# Antibody variants against a SnoaL-like domain-containing protein

The starting design was an antibody Fv that sat across strands and loops of its target, a SnoaL-like domain-containing protein. Its heavy chain supplied most of the packing, and its light chain the charge pairs. All structures and binding outcomes here were predicted, not measured.

Target: MDPTRAAVEAHWRTSESGDSEAEHAIYSDDAILDYPQSGERFRGRTTIAAQRGGHPAERDFTVLRIVGSGNLWVSECIITYDGVPTYSVSVMEFAQEKVVHETQYFATTFGAPAWRIAIAEPMPGRRIEKA

Starting design: VH: QLQLQESGPGLVKPSETLTLTCTVSGGSISNSKDNSVWIRQPPGKGLEWIGHIYYNGLIFYNPSLKSRVTVSVDTSKNQFSLKLNSVAATDTALYYCARTDTAVPGAALAIWGQGTLVTVSS VL: QSALTQPASVSGSPGQSITISCTGTSSYLGSKRSVSWYQQHPGKAPELMIYKVSNRPSGVSDRFSGSKSGNTASLTISGLQAEDEADYYCSSFRASSGSVFGGGTKLTVL

Computed backbone of the complex, before any changes:
């Protein structure tokens, strides 16, 4: 197994279990975490860990796919917050075997609009939810 | 107040398919962010989770049953259903449907049906 | 067996306090994980008693309390009454494997 892939897998496993030290071991000291949807930037491993530790909801993770090579890795997850599912995509850029920049997107689900329902088919393990 | 009632056959022959339906009354499945769950309890034994249907259509199954189980929702009938293929004597159990409740945050099962006994026998 | 371990039985006398334990790995009961507790009387469906470690749903007596320390959750019943005689299950949720239940604890009121 690629050691970078193993590190990414360990990151998500330890995120779910609440082991903050192990969860944040993947980051360089001066790593940047960006949340483009809110415009927030968290600079430094300590700040990244602090803002995640402050989240009031119970998080539960399902990793859908990890894709990458070299210094660029993408993880697709479902994260439930107190049982409410959210999709997330995490883009991790590595240098010297540590994440130096992560960009993370979070999306609630949305209903399929009527104008295109007839040409869609459901994804595996899903039902199409109408708007 | 929301109520759940299981319905289906009480007796199923080995190798056949068990189908159960949970009817929701006193509220609508589609009007909340609540999740729907199937659970079973073999006679004299503990509770075993079967499948979890999120309000948004995501479905997760107990890995030990995943190859044989399908769950579904019919919002027009205000029902959700369980289908278990290739049943054996070890599938004999009380089957419960349950739901989460937004007033009770998290994955806790606030609302339960009364259960329906399914016996697998020749 | 179950990923959550409970004693098979506990007993107490009316008026006493008793505690039922629920132990698992950090993936089920770690610091950020929720646990819920269910009471089941014979012939009845389970009823939610505690959610998110220590919260009571509306209508549940304040004689029931929950806590968690390390990888062990606890349900405490104070002022024990005859009607508390039931089976008790702890439960934790993992999205990839769903809810797991402890094996159950039979509470006998002597």

Heavy-chain Y54, Y55 and L58 gathered around target P85, while light-chain R33, K52 and R94 met target E16, E58, D60 and D82. Numbering is sequential along each chain.

## 1. Heavy-chain F60V

Heavy-chain F60, in CDR-H2, rested against target T62. F60V was predicted to weaken binding. The mutant could not be placed reliably on the target, though valine may have been too short to replace the ring.

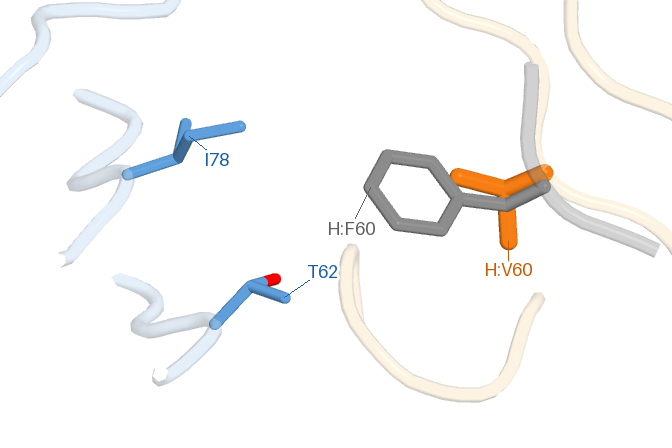
Heavy-chain F60V near target T62 and I78, with the old side chain gray, the new one orange and target residues blue. Each close-up shows one of several predicted models, with close polar atoms joined by dashes; a bond that most other predictions lack is treated as absent in the text.

## 2. Heavy-chain F60Y + light-chain K32S

Heavy-chain F60 touched target T62, and light-chain K32, in CDR-L1, hydrogen-bonded to the backbone of target G53. Predicted affinity stayed near that of the parent sequence, the best design so far. Tyrosine kept the packing and added a hydrogen bond to T62, while serine only grazed the target. The effects may have cancelled, or both been small.

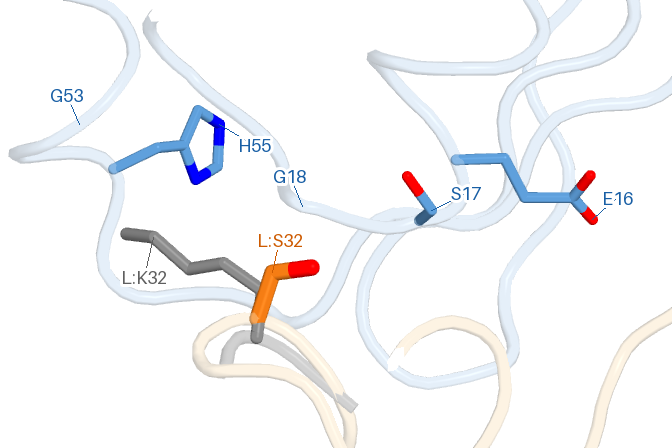
Light-chain K32S near target E16, S17, G18 and G53.

## 3. Heavy-chain F60Y + light-chain S31R

The ring on target T62 changed again, together with light-chain S31, which brushed target G18. With these substitutions, the target was expected to be held about as tightly. Tyrosine hydrogen-bonded to T62 and arginine found no lasting partner, suggesting that the extra bond was worth little.

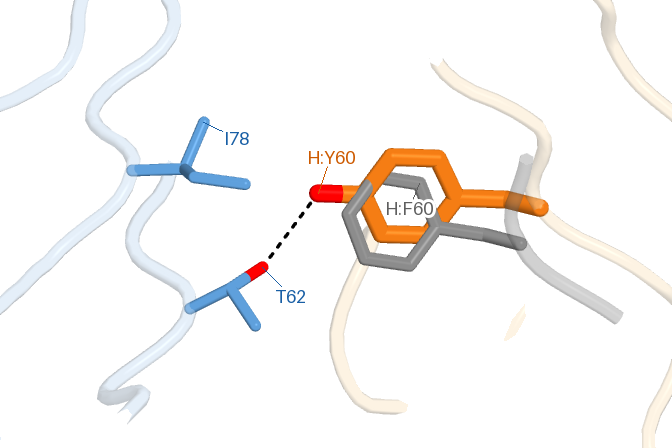
Heavy-chain F60Y beside target T62 and I78.

## 4. Heavy-chain G57K + light-chain F93I

Heavy-chain G57 skimmed the target loop around R126, and light-chain F93, in CDR-L3, lay loosely by target E58, D60 and T80. The pair weakened predicted binding. No reliable pose emerged, so the cause was unclear, although lysine could have strained a backbone shape suited to glycine.

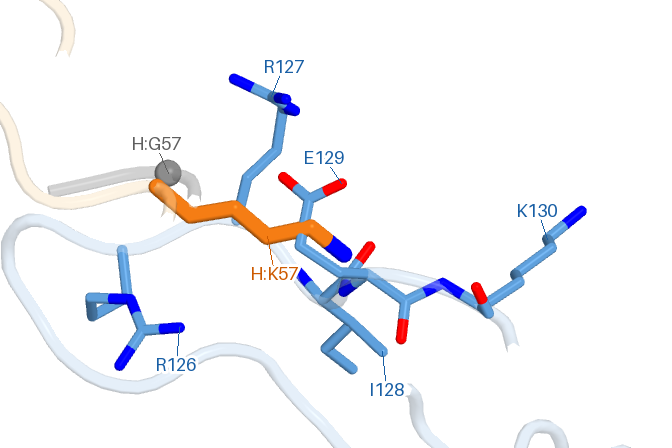
Heavy-chain G57K, laid onto the parent pose, near target R126 through K130.

## 5. Light-chain S27T + K32I

In CDR-L1, S27 grazed target S17 and K32 bonded to target G53. Computed affinity fell relative to the parent sequence. Isoleucine cannot make that bond, but neither did the serine of mutant 2. Without a dependable pose, the drop remained unexplained.

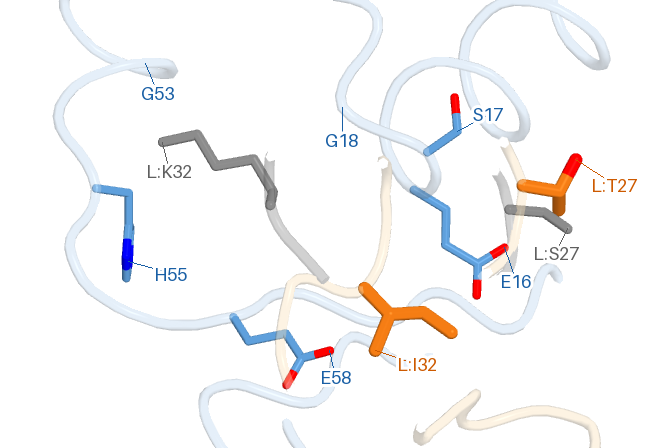
Light-chain S27T + K32I, laid onto the parent pose, near target S17, G18 and G53.

## 6. Heavy-chain N56G

Heavy-chain N56, in CDR-H2, leaned on target T109 and hydrogen-bonded through its backbone to target R126. With N56G, the target was predicted to be held more tightly, and this became the parent sequence.

The backbone bond survived, but the T109 contact went, as did those of heavy-chain Y55 with target P85 and light-chain K32 with target G53. Lost contacts do not explain a gain, though removing asparagine may have let the loop settle more comfortably.

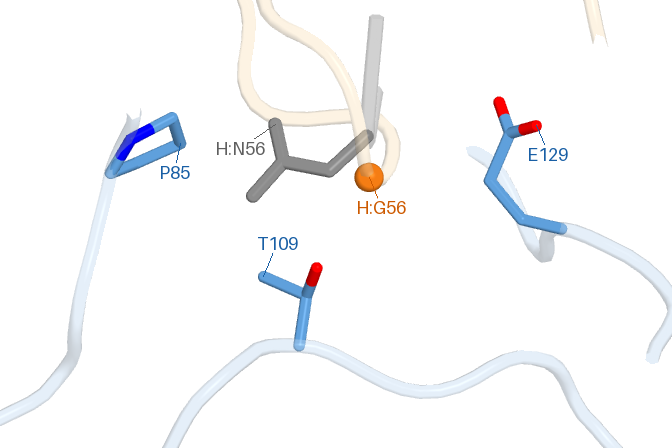
Heavy-chain N56G near target P85, T109 and E129.

## 7. Heavy-chain G56Y + light-chain S34R

Heavy-chain G56 bonded to target R126, and light-chain S34 held target E58 through both backbone and hydroxyl. The substitutions weakened modelled binding. Tyrosine covered target T109 through G111, while arginine gave up the hydroxyl bond and formed a salt bridge with target D82. Light-chain R33 stopped packing against target E58, so crowding in CDR-L1 was one possible cause.

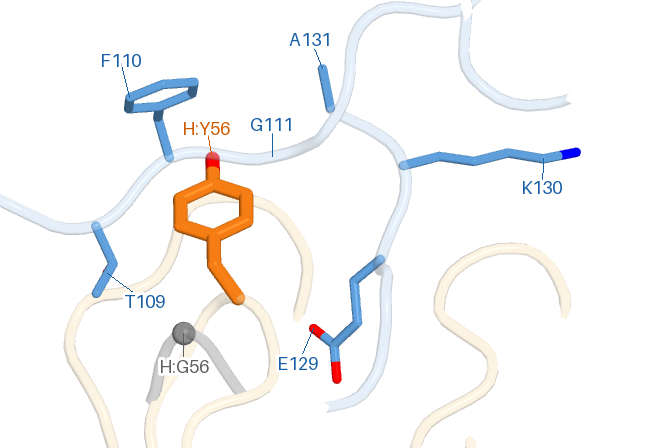
Heavy-chain G56Y near target T109, F110, G111 and E129.

## 8. Heavy-chain G56R

Heavy-chain G56 offered only its backbone bond to target R126. Predicted affinity was roughly maintained after G56R. Arginine kept that bond and lay across target T109, F110 and G111. The cost of ordering a long, flexible side chain may have offset the added packing.

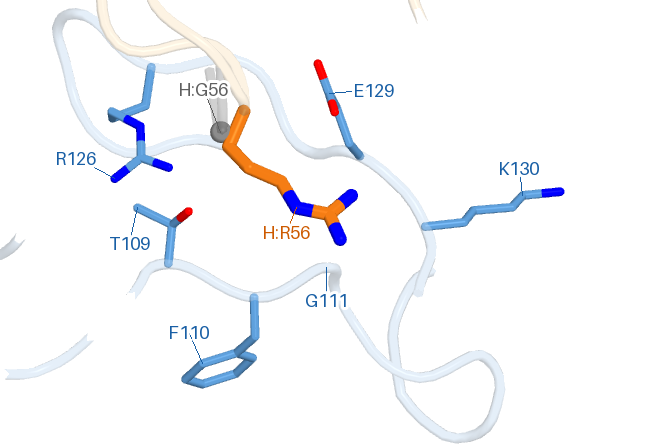
Heavy-chain G56R near target T109, F110, G111 and R126.

## 9. Light-chain R94H

Light-chain R94, in CDR-L3, formed salt bridges with target E16 and D60. With histidine there, the target was expected to be held more weakly. Histidine touched E16 but made neither bridge, and light-chain R33 lost its bond to target R59. Spanning both acids probably required arginine's reach and charge.

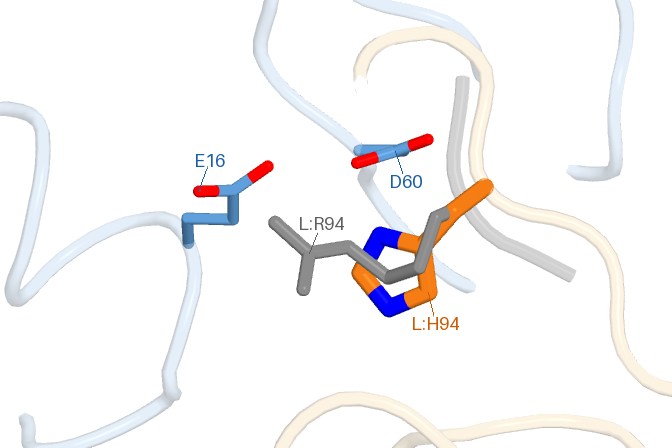
Light-chain R94H beside target E16 and D60.

## 10. Heavy-chain N35F + F60Y

Heavy-chain N35, in CDR-H1, hydrogen-bonded to the backbone of target G83, and heavy-chain F60 lay on target T62. The pair strengthened predicted binding and was carried forward.

Phenylalanine settled against G83, whose lack of a side chain leaves room for a ring, while tyrosine only brushed target T62 and I78. Heavy-chain Y55 gained contacts with target T109 and F110, and heavy-chain G56 bonded to target E129. CDR-H2 may have seated better, but neither substitution was tested alone.

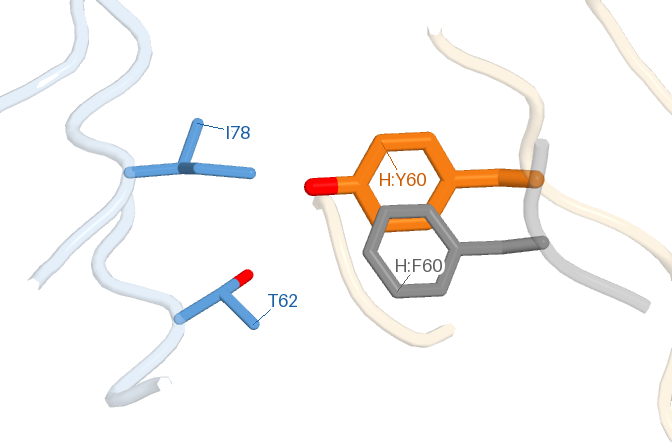
Heavy-chain F60Y with target T62 and I78.

## 11. Heavy-chain G57S

The backbone of heavy-chain G57 now hydrogen-bonded to target R126 and E129. Predicted affinity dropped sharply after G57S. Serine made neither bond, and heavy-chain Y54, Y55 and G56 each lost a hydrogen bond too. Even a small side chain apparently disturbed the whole loop, perhaps because it needed backbone angles that favor glycine.

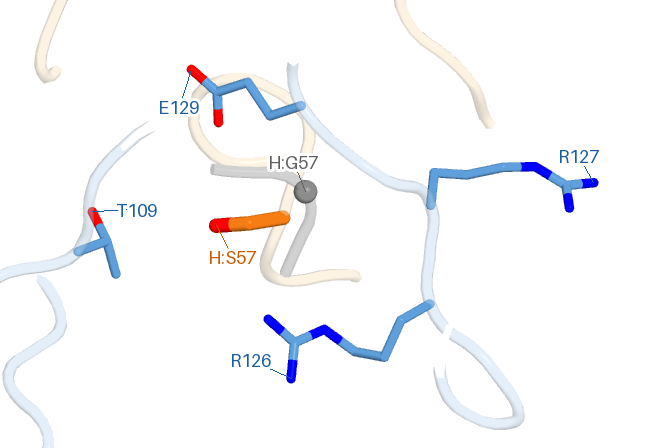
Heavy-chain G57S near target T109, R126, R127 and E129.

## 12. Heavy-chain Y54F + G106K

Heavy-chain Y54 lay against target G83 and P85 and hydrogen-bonded to the G83 backbone. Heavy-chain G106, in CDR-H3, scarcely reached target D82. With both replaced, the modelled hold on the target was weaker. Phenylalanine shifted toward target V84 and T109, and lysine touched V84 without pairing with D82. Losing the tyrosine hydroxyl was a plausible cause, though lysine may have contributed.

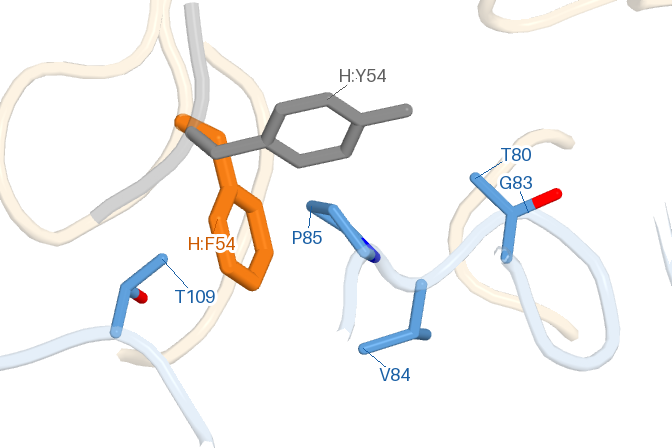
Heavy-chain Y54F near target G83, V84, P85 and T109.

## 13. Heavy-chain F35R + light-chain S34H

Heavy-chain F35 rested on target G83, and light-chain S34 bonded to target E58. The pair left predicted binding about as it was. Arginine largely let go of G83, while histidine kept the backbone bond to E58 and added a hydrogen bond to target D82. A gain at one site may have balanced a loss at the other.

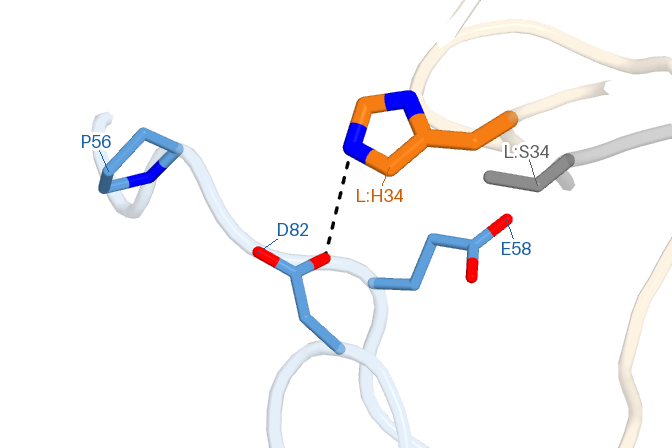
Light-chain S34H near target P56, E58 and D82.

## 14. Light-chain R33K

Light-chain R33, in CDR-L1, bridged target E58 and D60 and bonded to the backbone of target R59. Computed affinity decreased after R33K. Lysine paired with target E16 and D60 instead, and light-chain R94 and A95 lost their packing against D60. Charge alone seemed insufficient without arginine's broad, hydrogen-bonding guanidinium group.

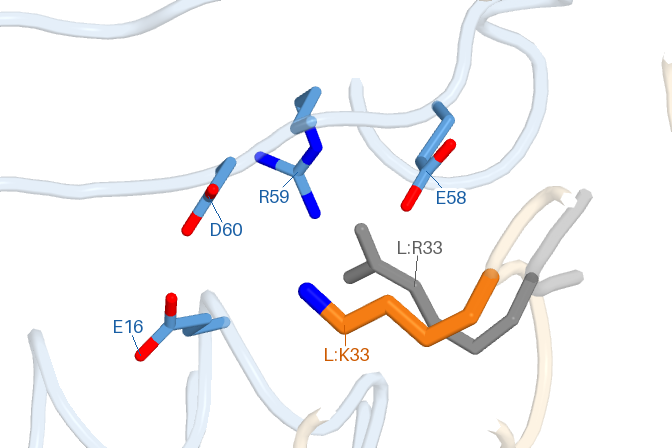
Light-chain R33K among target E16, E58, R59 and D60.

## 15. Heavy-chain G56R + V104N

Heavy-chain G56 made backbone bonds to target R126 and E129, while heavy-chain V104, in CDR-H3, had no lasting target contact. This mutant was predicted to hold the target far more weakly.

Arginine covered target T109 through G111, but the E129 bond went and heavy-chain Y55 lost its contacts with T109 and F110. Asparagine found no partner on the target. Since G56R was neutral earlier, it may have suited this parent sequence less well, or V104N may have unsettled CDR-H3.

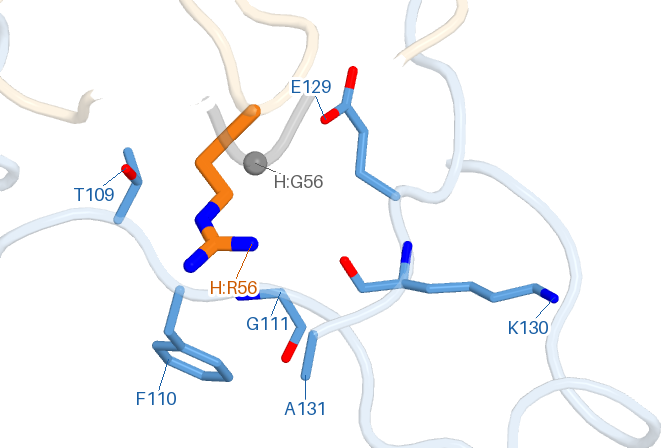
Heavy-chain G56R near target T109, F110, G111 and E129.

## 16. Heavy-chain G56Y + light-chain S31P

Heavy-chain G56 bonded to target R126 and E129, and light-chain S31 had no stable target contact. The substitutions strengthened predicted binding and were kept.

Tyrosine leaned on target T109 and retained the R126 bond, while proline stayed clear of the target. Heavy-chain K33 gained packing against target V84, although heavy-chain F35 and Y55 lost contacts. The ring may have helped, or proline may have stiffened CDR-L1, but their effects were not separated.

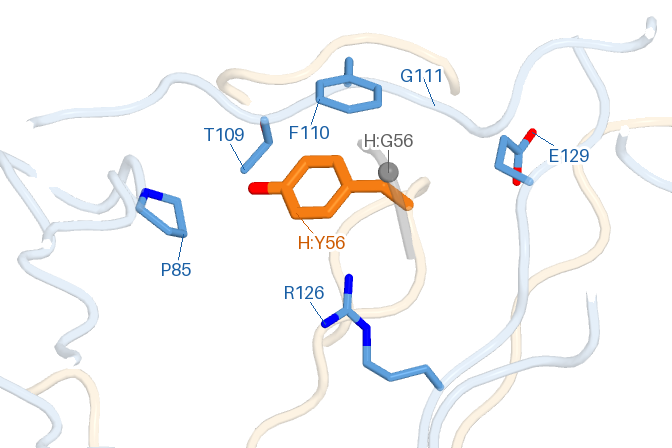
Heavy-chain G56Y near target P85, T109, R126 and E129.

## The final design

Mutant 16 was the best overall, differing from the start by heavy-chain N35F + N56Y + F60Y and light-chain S31P. Its predicted binding was far stronger than the starting design's, and its interface was modelled with moderate confidence.

Final design: VH: QLQLQESGPGLVKPSETLTLTCTVSGGSISNSKDFSVWIRQPPGKGLEWIGHIYYYGLIYYNPSLKSRVTVSVDTSKNQFSLKLNSVAATDTALYYCARTDTAVPGAALAIWGQGTLVTVSS VL: QSALTQPASVSGSPGQSITISCTGTSSYLGPKRSVSWYQQHPGKAPELMIYKVSNRPSGVSDRFSGSKSGNTASLTISGLQAEDEADYYCSSFRASSGSVFGGGTKLTVL

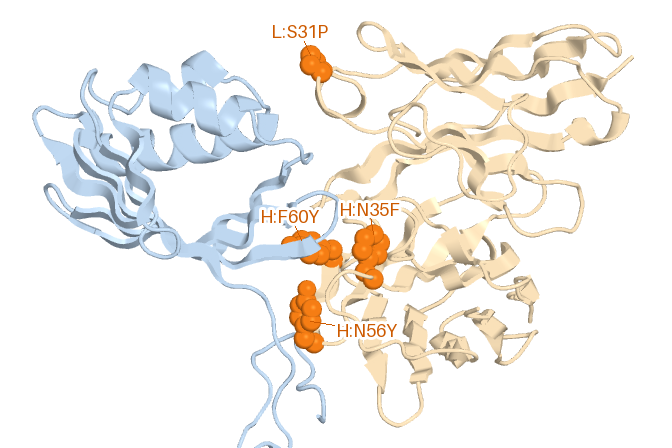
The final complex, with the target pale blue, the binder pale orange and side chains that differ from the start as orange spheres.

## What the predictions favored

Against the acidic patch of target E16, E58 and D60, the predictions favored arginine at light-chain 33 and 94, where lysine and histidine, respectively, fell short. Light-chain S34 and K52 added polar contacts with target E58 and D82.

Around target G83 and P85, they favored heavy-chain Y54 with its hydroxyl, beside nonpolar heavy-chain L58. Target T62 suited an aromatic ring at heavy-chain 60, and the target's R126 loop suited glycine at heavy-chain 57. Heavy-chain 56 kept its backbone bond with several side chains, whose value depended on the accompanying substitutions.

The clearest changes to avoid were adding a side chain at heavy-chain 57, shrinking heavy-chain 60 to valine and replacing either light-chain arginine. Extra contacts alone did not reliably improve predicted binding.